# Tuning a nanobody against FlgN, mutation by mutation

The target is the FlgN protein from Desulfovibrionaceae.

Target sequence: MAETLNLLDQALDIGHEELQYLVAGEVDEASDAAERRGFLTTKALETKESVSLDQILDKLNKLKNLQGQLTSEAKKLHASLKSDIGRVKKENVRFKGYGSVVRGASLMPNRYINKVG

Starting nanobody (numbered sequentially, not by an antibody scheme): QVQLVESGGGLVQAGDSLRVSCAGSGFTFSTALLGWFRQAPGKEREFVASINFNGLLVYADSVRGRFTISRDNAESMMYLQMNSLKPEDTAVYYCAASEGGLDFGNIRASFPYWGQGTQVTVSS

The predicted pose of the binder on its target:
């Protein structure tokens, strides 16, 4: 398997772990997974390889679908924490990094998904 | 203003090779995403190949192994070497460029800049 496609598969694997962390409310672990997913996706698009369009699009479409799920779960978790903060005043530090993911609503950070170079 | 000018099209026999070229100006060529598309009569324009700034090559399955995309940043030129040509390769070939990245949801929309096209005709 081409290094490009393997790196995208690794990004998908990490993204599924990220989703599990978000569902469980594990904000720090989800944030770390999101960073690793972004790094893998960027590295995949910086390879000097030849790949077929259908294969790379299959992986990227899967990542786009996963990003939608990640964004949805991040919004749920943020809303739940915001409700709890109304009683405890614990606005969160942990959600600062996730603001870009929520605004970016894509397979990967907007700058990486919309650029191949 | 951005300009992309294709050249090198022509009439060839099945099995022949042909190289088409694209001269780019009016944008930062060396960091651009570059691509080739083609449009056969009565068909939609379809993706053929792309090459990004780092050298990642992406090919449509129908041309992979027969076509080679390349770029010469010093001369602001992009090339498509087409080997083992088939009548099905008959089309107008368009050079395309983007200063952004590939939009995996819509490959054609990734490219705001287009040339006028060059005709390639492959007879049997």
């Amino acid at each position: 398997m081409a290094e490009t496609l393997n790196l995208l598969d690794q990004a998908l694997d990490i993204g599924h772990e990220e989703l599990q962390y978000l569902v469980a409310g594990e904000v720090d672990e989800a944030s770390d997974a999101a960073e690793r997913r972004g790094f893998l996706t960027t590295k995949a698009l910086e390879t000097k390889e030849s790949v077929s369009l259908d294969q790379i699009l299959d992986k990227l479409n899967k990542l786009k679908n996963l990003q939608g799920q990640l964004t949805s779960e991040a919004k749920k978790l943020h809303a739940s924490l915001k409700s709890d903060i109304g009683r405890v005043k614990k606005e969160n530090v942990r959600f600062k990094g996730y603001g870009s993911v929520v605004r970016g609503a894509s397979l990967m950070p907007n700058r990486y998904i919309n650029k191949v170079g | 203003q951005v300009q992309l000018v294709e050249s090198g099209g022509g009439l060839v026999q099945a099995g022949d090779s042909l190289r088409v070229s694209c001269a780019g100006s009016g944008f930062t060529f060396s960091t651009a995403l570059l691509g080739w598309f083609r449009q056969a009569p009565g068909k939609e324009r379809e993706f053929v190949a792309s090459i990004n700034f780092n050298g990642l090559l992406v090919y449509a399955d129908s041309v992979r192994g027969r076509f080679t995309i390349s770029r010469d940043n010093a001369e602001s030129m992009m090339y498509l070497q087409m080997n083992s040509l088939k009548p099905e390769d008959t089309a107008v070939y368009y050079c395309a460029a983007s200063e952004g990245g590939l939009d995996f949801g819509n490959i054609r929309a990734s490219f705001p800049y287009w040339g006028q096209g060059t005709q390639v005709t492959v007879s049997s």

All the structures and binding outcomes here are computed predictions rather than measurements.

## Candidate 1: V58T

With V58T applied, predicted binding is reduced. In the starting design, Val58 of CDR2 rests against the target's Val51 and Leu53. Threonine is about the same size but swaps a methyl for a hydroxyl, which probably suits these greasy neighbors poorly. The variant has no reliable pose to confirm that, and the starting design remains the running best.

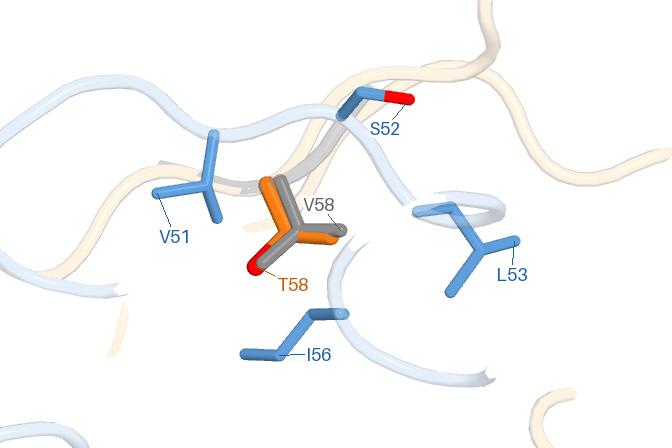
V58T, with the old side chain in gray, the new one in orange, and target Val51, Ser52, Leu53 and Ile56 in blue. Only one of the repeated predictions is pictured each time, with dashes for its possible hydrogen bonds; the description keeps to bonds found in a majority of the models.

## Candidate 2: N54T

For N54T, the computed call on binding is neutral. Asn54 in CDR2 lies against target Glu46, and threonine does the same. One small polar side chain seems to stand in for another, and the mutation is not kept.

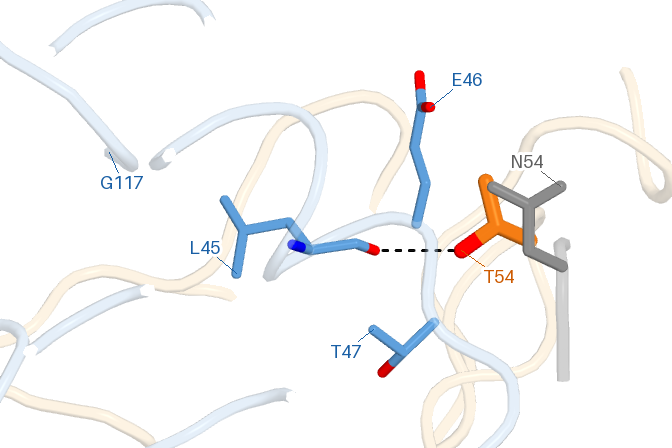
N54T beside target Leu45, Glu46 and Thr47.

## Candidate 3: Y59K

The Y59K variant is predicted to be far less able to bind. Tyr59 in CDR2 makes main-chain hydrogen bonds with the backbone of target Val51 and Leu53, along a short target strand and the start of a helix. Lysine has the same backbone groups, yet yields no trustworthy pose, so those bonds alone don't explain the drop. The ring may help hold this stretch of the binder in shape.

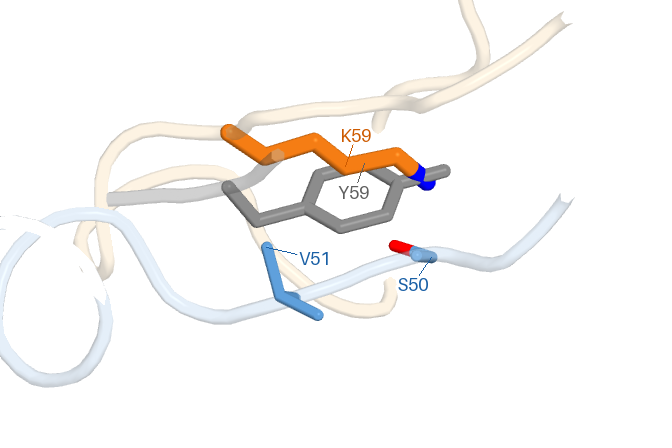
Y59K near target Ser50 and Val51.

## Candidate 4: L33W, N54H, G101W, I107V

With L33W, N54H, G101W and I107V applied, binding is expected to stay about the same. Position 33 in CDR1 has no lasting target contact either way, and His54 still meets target Glu46. In CDR3, Gly101 only grazes target Lys115, whereas Trp101 lies along target Tyr112 through Val116. Binder Asp103 also gains a salt bridge to target Lys64.

On the other hand, binder Ile107 sits against target Leu53 and Leu57, while the shorter valine just brushes Leu53. Gains and losses may cancel, but the mutations cannot be judged separately. None is carried forward.

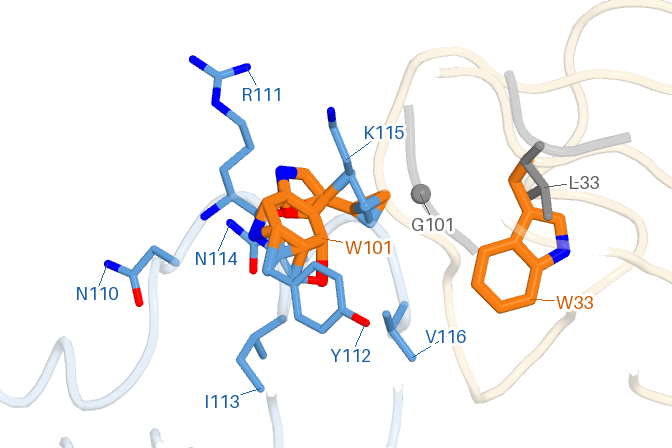
G101W and L33W, with the target stretch from Asn110 to Val116.

## Candidate 5: L56G

The predicted effect of L56G is strongly unfavorable. Leu56 in CDR2 nestles against target Leu45 and Glu49, and its backbone hydrogen-bonds to that of target Thr47. Glycine removes the side chain and loosens the main chain, either of which could explain why the variant finds no dependable pose.

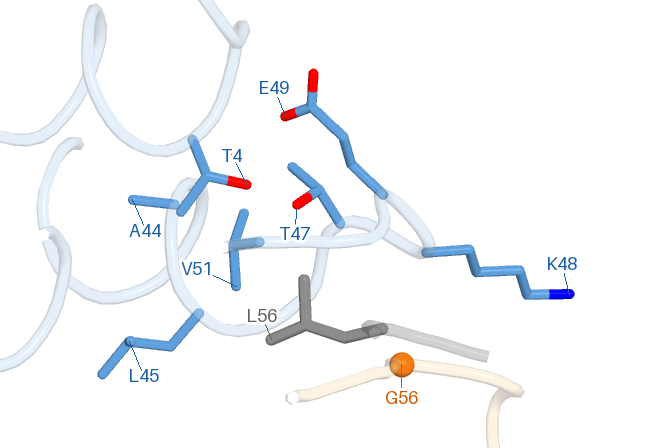
L56G among target Leu45, Thr47, Glu49 and Val51.

## Candidate 6: L56N, L57I, V58F, Y59H

Together, L56N, L57I, V58F and Y59H are predicted to leave the nanobody less able to bind. They rewrite the CDR2 segment that pairs with the target backbone, including binder Leu57, which bonds to the main chain of target Glu49 and Val51 and touches Ser50. No pose can be assigned with confidence. Making position 56 polar or crowding position 58 could be responsible, but neither is isolated here.

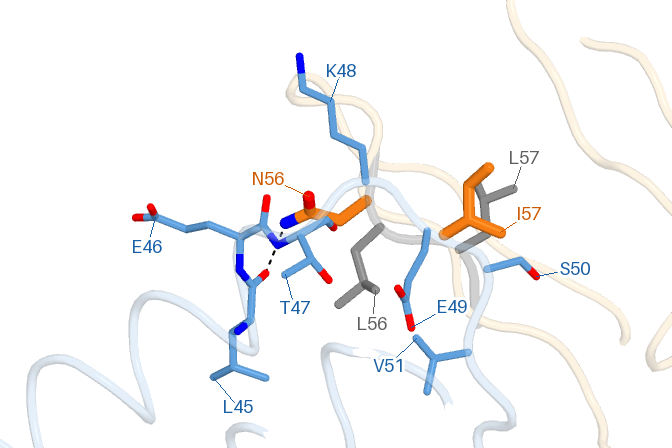
L56N and L57I along target Leu45 through Val51.

## Candidate 7: N54Y

With N54Y applied, modelled binding is enhanced. Tyrosine keeps the contact with target Glu46 and adds a hydrogen bond to it. Its long reach and terminal hydroxyl plausibly suit this acidic loop residue, since asparagine, threonine and histidine all touch Glu46 without making that bond. N54Y is carried forward in the new running best.

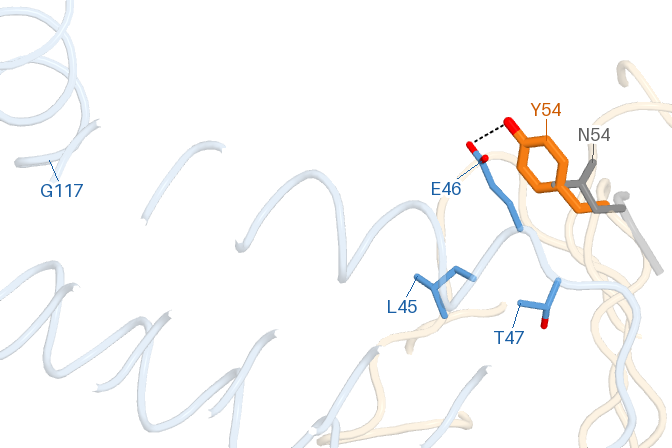
N54Y beside target Leu45, Glu46 and Thr47.

## Candidate 8: V58A

For V58A, the computed call is strongly unfavorable. Alanine hardly reaches target Val51 and Leu53, and the binder shifts. Its Leu56 picks up target Val51 but loses the backbone bond to Thr47. Taken with V58T, this suggests that position 58 needs both nonpolar character and enough bulk to meet the hydrophobic patch.

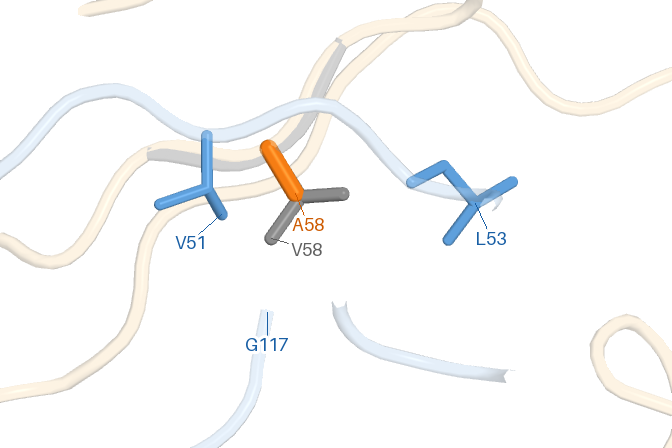
V58A near target Val51 and Leu53, with the old binder laid onto the new pose.

## Candidate 9: N52I

The N52I variant is expected to bind less well. Asn52 in CDR2 hydrogen-bonds to the backbone of target Leu45, which an isoleucine side chain cannot do, and Ile52 makes no stable contact. The pose moves, bringing binder Phe53 onto target Leu45 and binder Leu56 onto target Val51 and Ile56. In exchange, the backbone bond to target Thr47 goes, binder Arg64 loses its packing against target Ser52, and binder Ile107 leaves target Leu57.

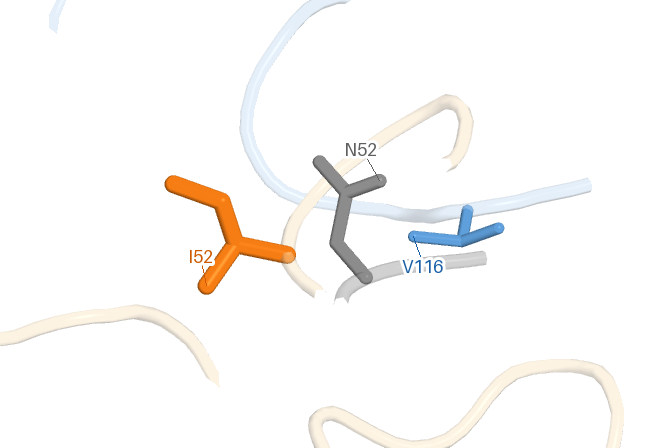
N52I and target Val116, with the old binder laid onto the new pose.

## Candidate 10: N52M

With N52M applied, predicted binding is reduced. Methionine also fails to hold any target contact. The binder slides in a similar way, gaining some hydrophobic contacts but again losing the bond to target Thr47 and the contact with target Leu57. Since a branched and a flexible side chain fare alike, the likely cause is the missing asparagine amide, which may keep CDR2 in register.

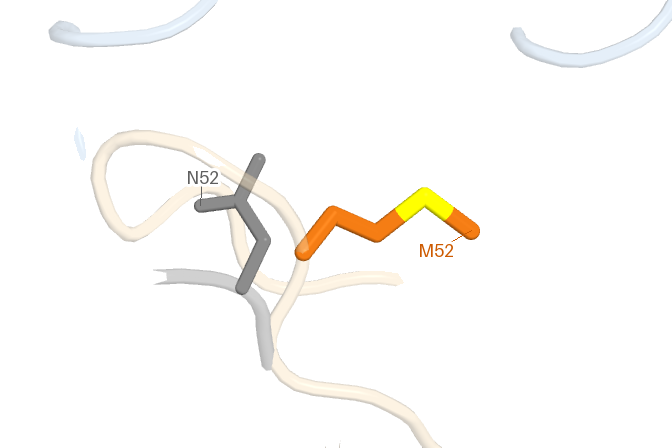
N52M, with the old binder laid onto the new pose and no target residue close enough to draw.

## Candidate 11: F104Y

The predicted effect of F104Y is neutral. In the running best, Phe104 of CDR3 leans on target Ile56, Leu57 and Leu60, a hydrophobic helix surface. Tyrosine retains only Leu60, with no apparent cost, so either ring seems acceptable. Phe104 stays in the running best.

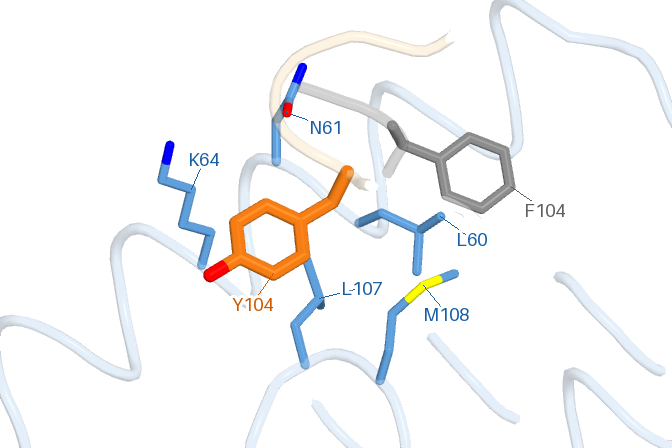
F104Y near target Leu60, Asn61 and Lys64, with the old binder laid onto the new pose.

## Candidate 12: L57R, G101P, F104Y, G105L

The variant combining L57R, G101P, F104Y and G105L is predicted to be better able to bind. In CDR3, Gly105 only skims target Asn61 and Lys64, whereas Leu105 settles against both and also reaches target Leu60 and Leu107. Tyr104 touches target Leu45 and Leu60, and Pro101, like the glycine it replaces, has no persistent contact.

In CDR2, Arg57 preserves the strand pairing and adds a hydrogen bond to the backbone of target Lys48. As the pose adjusts, binder Tyr59 meets target Ser50 and binder Arg64 bonds to target Gln55, while binder Ile107 lets go of target Leu53 and Leu57.

Leucine covering more of the helix is an appealing explanation, but the credit belongs to the set. All four mutations join N54Y in the running best.

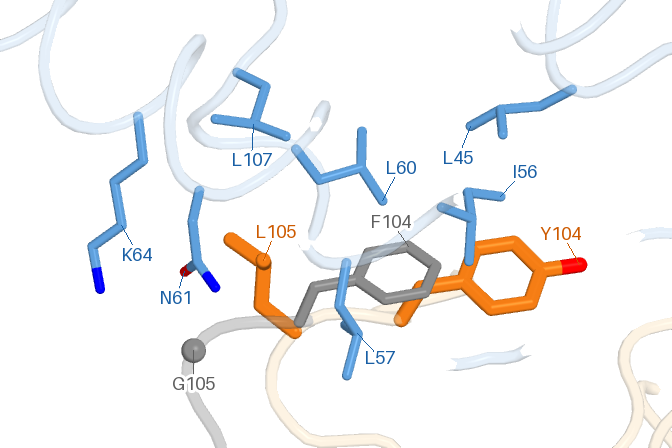
F104Y and G105L with target Leu45, Leu60, Asn61, Lys64 and Leu107.

## Candidate 13: L56V, R57A, Y59F, L105R

With L56V, R57A, Y59F and L105R applied, predicted binding falls sharply. The CDR2 mutations trim side chains along the paired strand, and L105R puts a positive charge where leucine meets target Leu60 and Lys64. Lost packing and charge repulsion are both plausible, but there is no reliable pose and no way to apportion blame. The set is dropped.

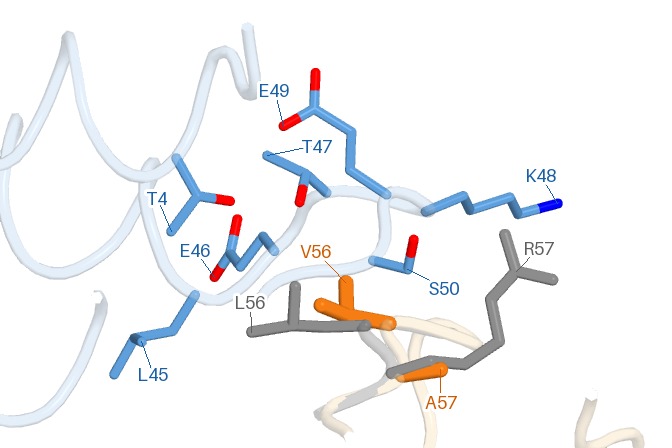
L56V and R57A along target Leu45 through Ser50, with the variant laid onto the earlier design's pose.

## Candidate 14: Y54W, L56N, P101G, L105Y

For Y54W, L56N, P101G and L105Y together, the computed call is strongly unfavorable. The binder gives up the tyrosine that bonds to target Glu46 and the leucine that covers target Leu45. CDR3 regains a flexible glycine and takes a bulkier side chain at 105. No convincing pose emerges, and the running best stands. Every candidate that replaces binder Leu56 fares worse, though only L56G tests that position alone.

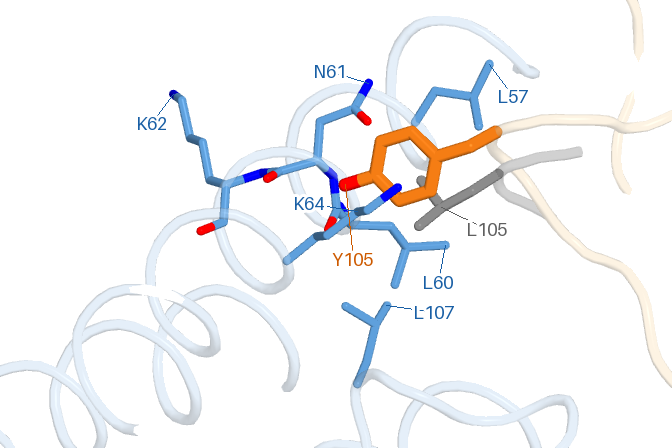
L105Y near target Leu60, Asn61, Lys64 and Leu107, with the variant laid onto the earlier design's pose.

## Candidate 15: L33P

The L33P variant is expected to bind better. Neither leucine nor proline at this CDR1 position has a consistent target contact, and the only contact gained is between binder Leu56 and target Glu49. That does little to explain the result, although proline might steady the neighboring loops by restricting the backbone. L33P enters the running best.

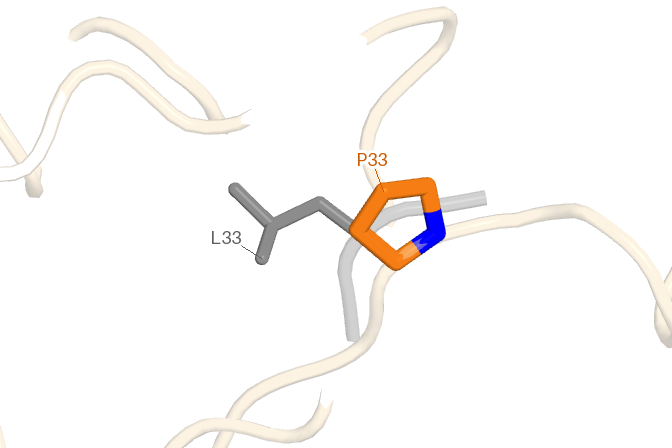
L33P, with no target residue close enough to draw.

## Candidate 16: R57M

With R57M applied, predicted binding is maintained. In the current running best, Arg57 no longer shows the bond to target Lys48. Both arginine and methionine pair with the backbone of target Glu49 and Val51 and touch Ser50, which suggests that the main chain matters more here than the charge. Arg57 is retained.

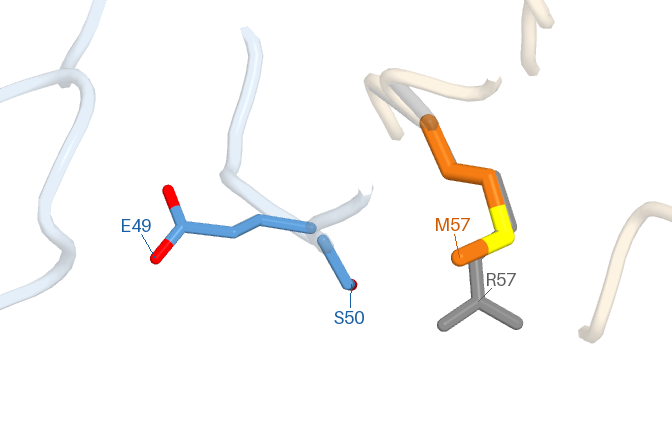
R57M beside target Glu49 and Ser50.

## The final design and what the target wants

The best design overall comes from candidate 15 and carries L33P, N54Y, L57R, G101P, F104Y and G105L. It is predicted to bind far better than the starting nanobody, and its interface is modelled with confidence.

Final sequence: QVQLVESGGGLVQAGDSLRVSCAGSGFTFSTAPLGWFRQAPGKEREFVASINFYGLRVYADSVRGRFTISRDNAESMMYLQMNSLKPEDTAVYYCAASEGPLDYLNIRASFPYWGQGTQVTVSS

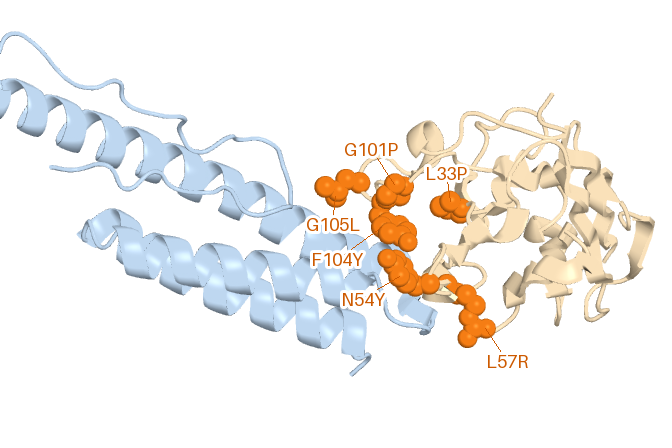
The final complex, with the target in pale blue, the binder in pale orange, and side chains that differ from the start as orange spheres.

The predictions favor a binder whose residues 56 to 59 run along target Thr47 to Leu53, held by backbone hydrogen bonds. That means keeping Leu56 against target Leu45, Val58 against target Leu53, and tyrosine at 59. Position 57 is more forgiving, with arginine and methionine about equal. Nearby, the preferred residues make specific polar contacts: Asn52 to the backbone of target Leu45, and Tyr54 to target Glu46.

In CDR3, the favored design covers the helix around target Leu60 with an aromatic ring at 104 and leucine at 105, though Leu105 and Pro101 are supported only as part of a set. Pro33 in CDR1 appears to help indirectly. The binder's framework also takes part through residues that go untested, with Phe47 on target Leu53, and Asp61 and Arg64 hydrogen-bonding around target Ser50 to Gln55.

The predictions argue against glycine at binder position 56, a smaller or polar residue at 58, lysine at 59, and hydrophobic replacements for Asn52. Extra contacts elsewhere do not appear to compensate when the CDR2 pairing slips.